# Designing a minibinder against VapD

Our target is the virulence-associated protein VapD from Pseudomonadota.

Target sequence: MKTRRPKRDLPQGHETDSLARRHIPNRPVWGKRVYAICFDLDTETLKNQYHNASWQNGYQDIARVLERHGFDRQQGSVSFGNDQVDPVRCVLAIQDVARGCPWFRAAVVDVRMPRIEENNDLLPALQPFP

Starting minibinder sequence: MSLLEEAREKLELMEDNNEHSESNIEEILEKTSGSSKEELIEFRDSLYNMLDKFVTDPEDKEFVKIFKERFDEIVEYLESQ

Backbone model:
Amino acid sequence: MKTRRPKRDLPQGHETDSLARRHIPNRPVWGKRVYAICFDLDTETLKNQYHNASWQNGYQDIARVLERHGFDRQQGSVSFGNDQVDPVRCVLAIQDVARGCPWFRAAVVDVRMPRIEENNDLLPALQPFP
Amino acid sequence: MSLLEEAREKLELMEDNNEHSESNIEEILEKTSGSSKEELIEFRDSLYNMLDKFVTDPEDKEFVKIFKERFDEIVEYLESQ
Repeated sequence: MKTRRPKRDLPQGHETDSLARRHIPNRPVWGKRVYAICFDLDTETLKNQYHNASWQNGYQDIARVLERHGFDRQQGSVSFGNDQVDPVRCVLAIQDVARGCPWFRAAVVDVRMPRIEENNDLLPALQPFP
Repeated sequence: MSLLEEAREKLELMEDNNEHSESNIEEILEKTSGSSKEELIEFRDSLYNMLDKFVTDPEDKEFVKIFKERFDEIVEYLESQ
């Protein structure tokens, strides 16, 4: 097992000592947006093509595949990627869904990869102030 | 040694400045472990076409460019074997 040191600390020569920030390899750039996957299924098609009567489990089956790719299910048809999820990963993830869920290509009406800049919690707006 | 194992050996030997690209490539190699070189190239071409259509933000385009460079190196290595 070889522990690879990040070798990306390219010597910039003798840059000044004024920069205290360390280079952090492979991290997303500060402020990078989150990618999500959103989909819409035709329930009649899902019902007809699913392998048993519990066709609604199809949504959980999709979520399980997406979780392996760094997504976290927010709602039934919406999953947000973590800070490691990039656009390549989104494409790979949805292809995995289609491979693991044979009914998916027939049932999917729409599938999108939104890029989210802000995701704000609105619960505080529901507090009784004043 | 399988095509997949050869590709993984090359990936491990490459100097790597982008952990995200390495992770994506490892996933592709796993998915395509039973595929021919020709099938892998077709997969790459299809993936690149989709990425070119989907990605518009300049920082994300730069990430995709780096990913393509890494994956092309793997494919070129496999073609040379």

Every structure and outcome we discuss is a model's prediction, and none comes from an experiment.

## 1. D16N and I28L

We begin with D16N and I28L together, and the variant ranks worse than the starting design. Binder D16 lies in a loop with no lasting target contact, while I28, in helix 2, rests against target L92. The variant cannot be placed on the target reliably, so we have no new contacts to read and cannot say which mutation is responsible. The starting design remains the current lead.

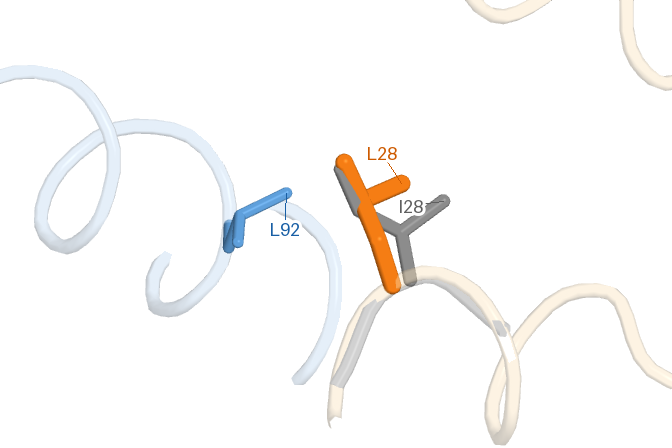
I28L beside target L92, with the variant overlaid on the earlier pose, the old side chain in gray, the new one in orange and the target residue in blue. Throughout, dashed lines are the polar contacts of just the one model drawn; the discussion ignores those that don't recur across predictions.

## 2. L47F

L47F, in binder helix 3, leaves predicted affinity about unchanged. The leucine touches target V91, and the larger phenylalanine also reaches V88, L92 and Q95. As the pose adjusts, binder E27 gains a salt bridge to target R68, but binder K31 loses its hydrogen bond to the target's L92 backbone, and binder M50 leaves target V91. The gains and losses may simply cancel. We keep leucine.

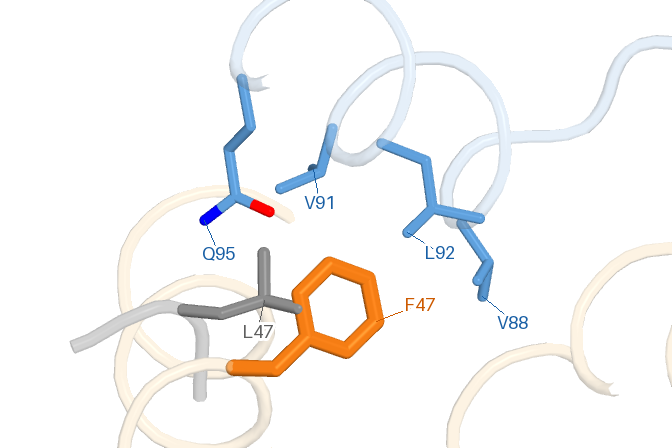
L47F with target V88, V91, L92 and Q95.

## 3. S2T

S2T is computed to be favorable, and this variant becomes the current lead. The position lies in a loop at the binder's N-terminus, where neither serine nor threonine stays in touch with the target. The contacts do not explain this gain.

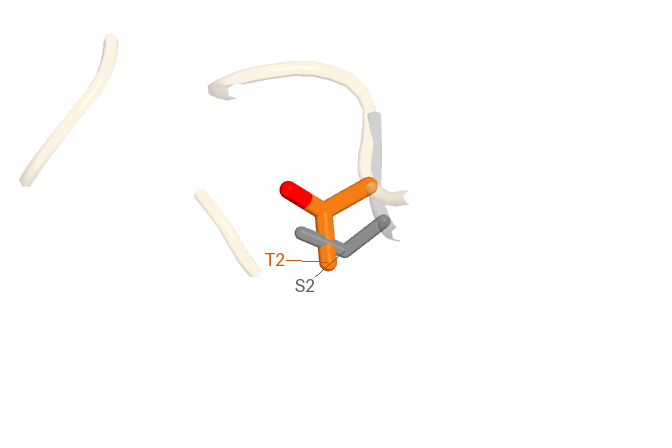
S2T, with no target residue near enough to draw.

## 4. T32E and F43Y

With T32E and F43Y, the binder is predicted to bind more tightly, and both are carried forward. Position 32, in helix 2, has no regular target partner before or after. In helix 3, F43 lies against target L92, whereas Y43 contacts target Q95 and hydrogen-bonds to it. The binder also moves, and its E27 loses packing against target R89 and L92.

Tyrosine keeps the aromatic ring and adds a hydroxyl, a natural partner for a glutamine amide. That is a plausible source of the gain, but the mutations arrive together, so we can credit only the pair.

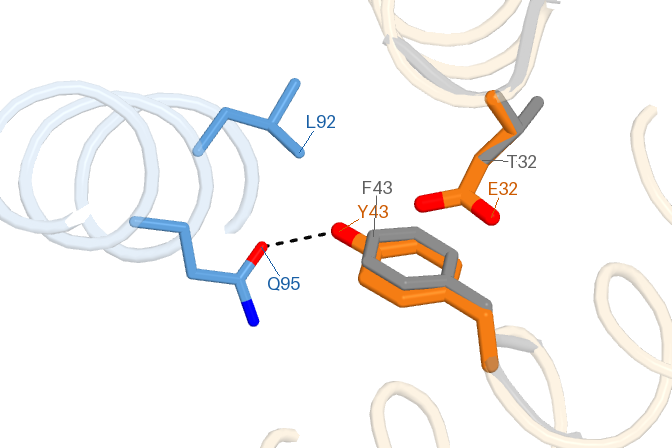
F43Y and T32E with target L92 and Q95, the old binder superimposed on the new pose.

## 5. K61R

K61R, in binder helix 4, ranks about level with the current lead and is not kept. Both side chains are positive, and neither engages the target consistently. The pose does move: among other changes, binder H20 gains a hydrogen bond to target D86, while binder D57 loses a salt bridge to target R33. Notice that contacts can rearrange with no net benefit.

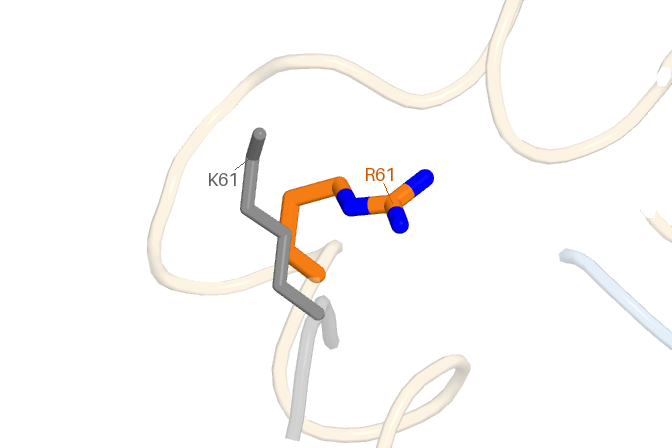
K61R, with no target residue within drawing distance.

## 6. N24L

For N24L, in binder helix 2, predicted affinity is higher. The asparagine hydrogen-bonds to target D86 and R89 and touches V88 and L92. Leucine gives up those bonds and settles against target V88 and R89. In the adjusted pose, binder H20 trades its hydrogen bond to target Q84 for bonds to that residue's backbone and to D86. Binder F54 meets target M113, and binder E59 loses a salt bridge to target R33.

Why might giving up hydrogen bonds help? An amide must shed water to enter an interface, and its new bonds may barely repay that cost. Leucine probably suits the nonpolar surface around target V88 better. This variant is now the current lead.

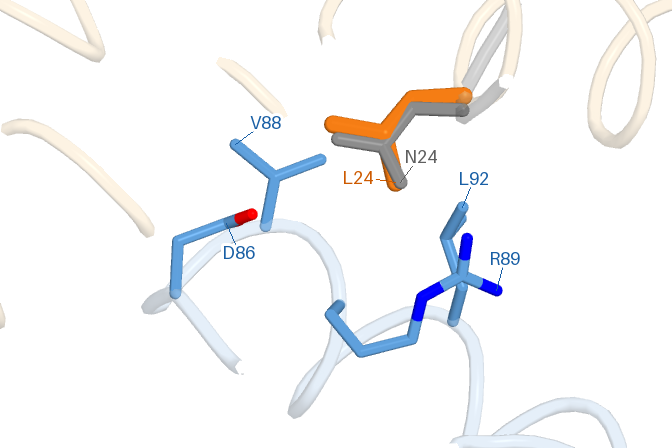
N24L among target D86, V88, R89 and L92.

## 7. L51R

L51R ranks far worse, so we keep the current lead. Binder L51, in helix 3, sits against target P87 and V88, and with arginine there, no reliable bound arrangement emerges. The likely problem is that a long, charged side chain is costly to bury against proline and valine, whose side chains offer nothing to balance the charge.

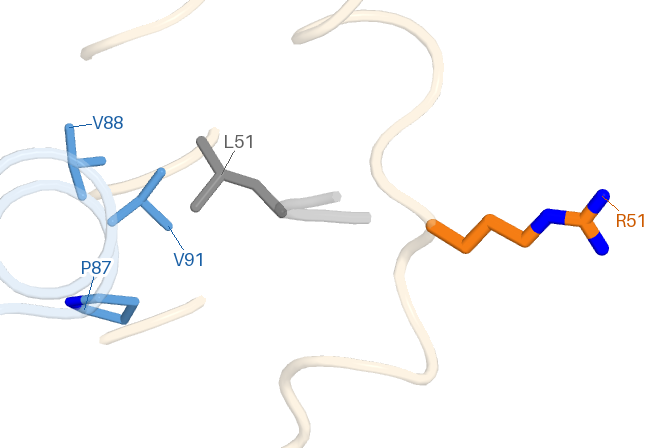
L51R with target P87, V88 and V91, the variant overlaid on the earlier pose.

## 8. H20E and I66V

The combination of H20E and I66V is computed to be favorable and becomes the current lead. Binder H20, in helix 2, touches target Q84 and hydrogen-bonds to its backbone and to target D86. After a shift in pose, E20 instead forms a salt bridge with target R89, although it also lies near the negative D86.

The attraction may outweigh that repulsion. Binder position 66, in helix 4, has no persistent target contact as either residue, but we cannot separate its contribution from that of H20E.

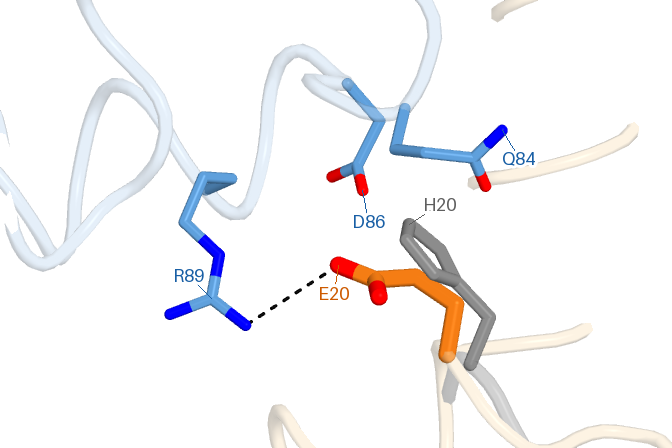
H20E with target Q84, D86 and R89, the old binder placed on the new pose.

## 9. F63Y

The F63Y variant is predicted to bind more weakly and is set aside. Binder F63, in helix 4, lies against target D86 and V88. Tyrosine hydrogen-bonds to D86 and reaches target R27, but it leaves V88, and the accompanying movement takes binder D60 off target P87. The new polar contact apparently fails to make up for the lost packing.

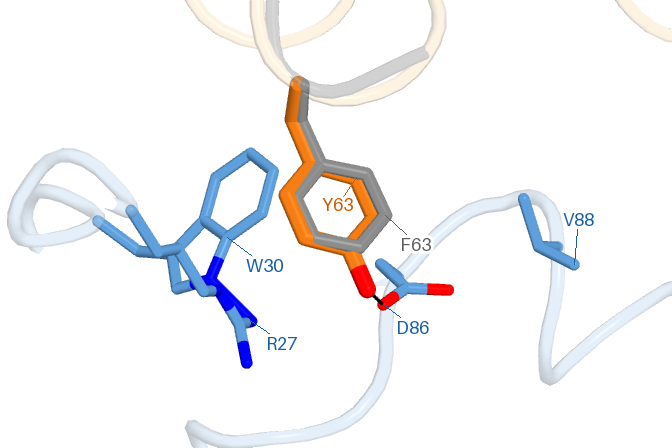
F63Y with target R27, W30, D86 and V88, the old binder aligned to the new pose.

## 10. N18E

N18E makes no appreciable difference to predicted affinity. This binder loop position has no sustained target contact either way, so the added charge presumably has little to act on. The current lead stands.

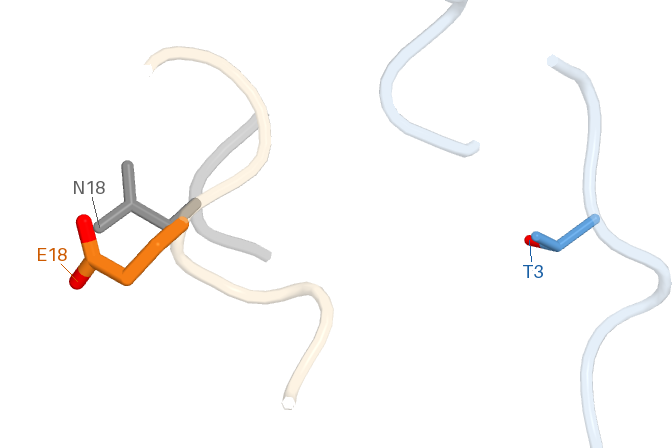
N18E with target T3.

## 11. L47R and D60L

Together, L47R and D60L are computed to be strongly unfavorable, and neither is kept. The binder adopts a different pose. Its residue 47 leaves target V91 for L92 and forms a salt bridge with target D96, while approaching the like-charged R99.

In helix 4, binder D60 has salt bridges to target R33 and R115, a hydrogen bond to Y35, and packing against Y35 and P87. Leucine merely touches target D86 and P87. We have put a charge at a nonpolar site and removed one from a polar network, and either could account for the loss.

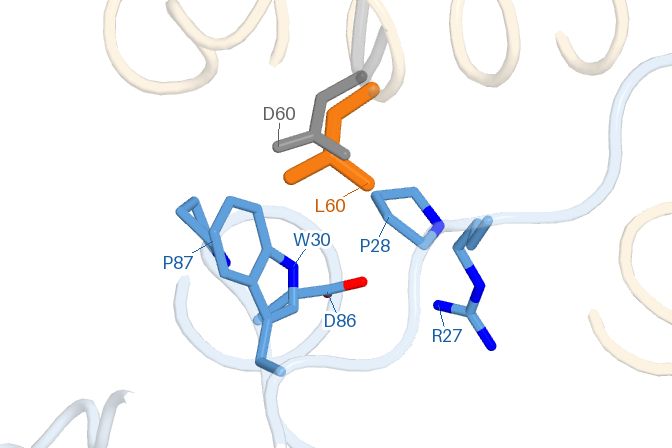
D60L with target R27, P28, W30, D86 and P87, the old binder superimposed on the new pose.

## 12. L24N and D60E

Predicted affinity is lower with L24N and D60E, so the current lead stays. Binder N24 recovers its hydrogen bonds to target D86 and R89, and binder S23 gains one to R89, but the shift brings binder E27 near the like-charged target D96. Binder E60 keeps its links to target R33 and Y35 while losing R115 and P87.

Variant 6 suggests that returning to asparagine costs something. The longer glutamate may also fit its site less well, though we never see that mutation alone.

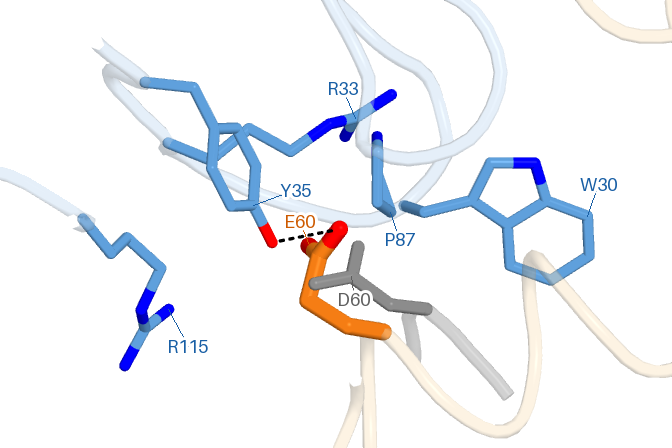
D60E with target W30, R33, Y35, P87 and R115.

## 13. L24P

With L24P, the binder is predicted to bind much more weakly. Its leucine spans target V88, R89 and L92, while proline reaches only V88. Proline also lacks the backbone NH that a helix relies on, so it may distort helix 2. In the shifted pose, binder D57 and E59 gain salt bridges to target R33, and binder E27 again approaches target D96. We keep L24.

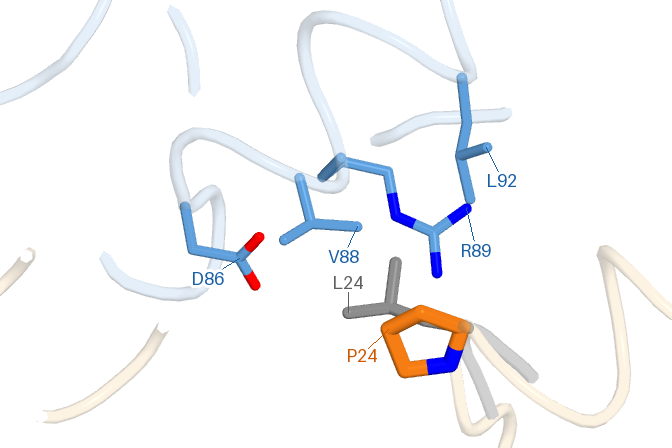
L24P with target D86, V88, R89 and L92.

## 14. L47Y

L47Y ranks far worse than the current lead and is dropped. Tyrosine keeps the contact with target V91, adds V88 and Q95, and hydrogen-bonds to the target backbone at V88 and L92. Meanwhile, target L92 loses contact with binder L24 and meets binder E27.

Recall that phenylalanine here is neutral in an earlier design, so size alone is a poor explanation. The hydroxyl may be costly to bury, or it may force a pose that disturbs binder L24, which that earlier design lacks.

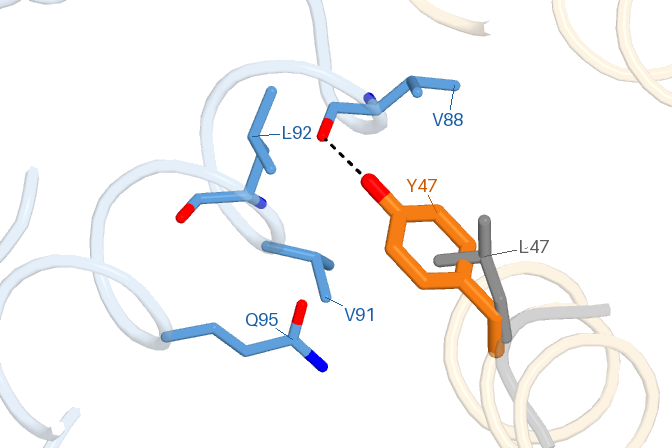
L47Y with target V88, V91, L92 and Q95.

## 15. E20I

E20I is computed to be unfavorable. The binder loses this position's salt bridge to target R89, and isoleucine only grazes target D86. Binder L24 also slips off target L92. This supports the idea that glutamate is useful here despite the nearby negative charge, and we retain it.

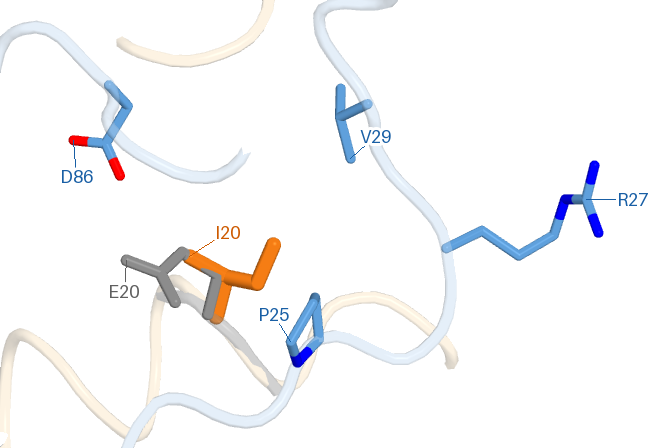
E20I with target P25, R27, V29 and D86, the old binder overlaid on the new pose.

## 16. R70K

R70K ranks about the same as the current lead and is not adopted. The mutation preserves the positive charge at this spot in binder helix 4, and neither side chain holds a contact with the target.

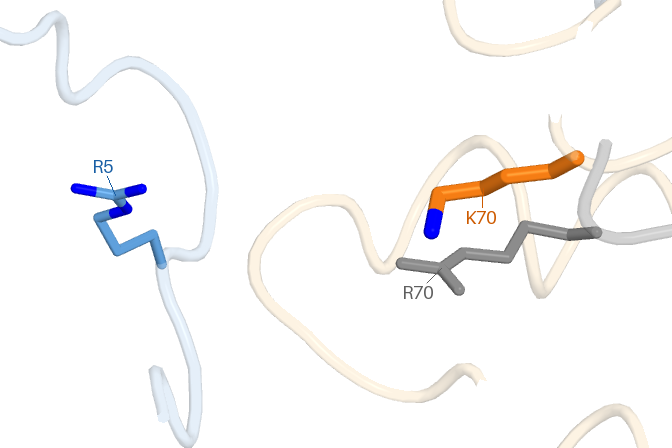
R70K with target R5.

## What VapD wants from a binder

The best design carries S2T, H20E, N24L, T32E, F43Y and I66V. It ranks far better than the start, and its interface is predicted with confidence.

Final sequence: MTLLEEAREKLELMEDNNEESESLIEEILEKESGSSKEELIEYRDSLYNMLDKFVTDPEDKEFVKVFKERFDEIVEYLESQ

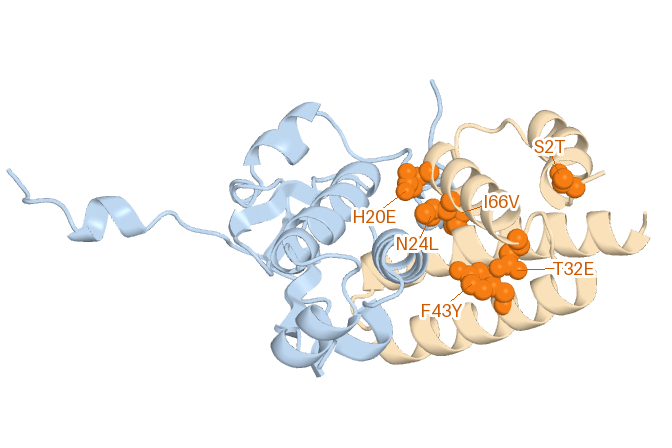
The whole final complex, with the target in pale blue, the binder in pale orange and the side chains that differ from the start as orange spheres.

The predictions favor a nonpolar center over target P87, V88, V91 and L92. Binder L24, I28, L47, L51, V55, F63 and F67 cover this patch, and F54 extends to target M113. Leucine is preferred to asparagine at binder position 24, and position 47 accepts leucine or, in the starting design, phenylalanine.

Around that center, they favor matched polar partners. The acidic binder residues E20 and E27 pair with target R89, binder D57 with target R115, and binder D60 with target R33, R115 and Y35. Binder Y43 offers a hydrogen bond to target Q95. Our evidence at positions 43 and 60 comes only from paired mutations.

On the binder, the predictions argue against arginine at 51, proline at 24, tyrosine at 47 or 63, and isoleucine in place of E20. In the nonpolar center of this site, they favor preserving hydrophobic packing over adding hydrogen bonds.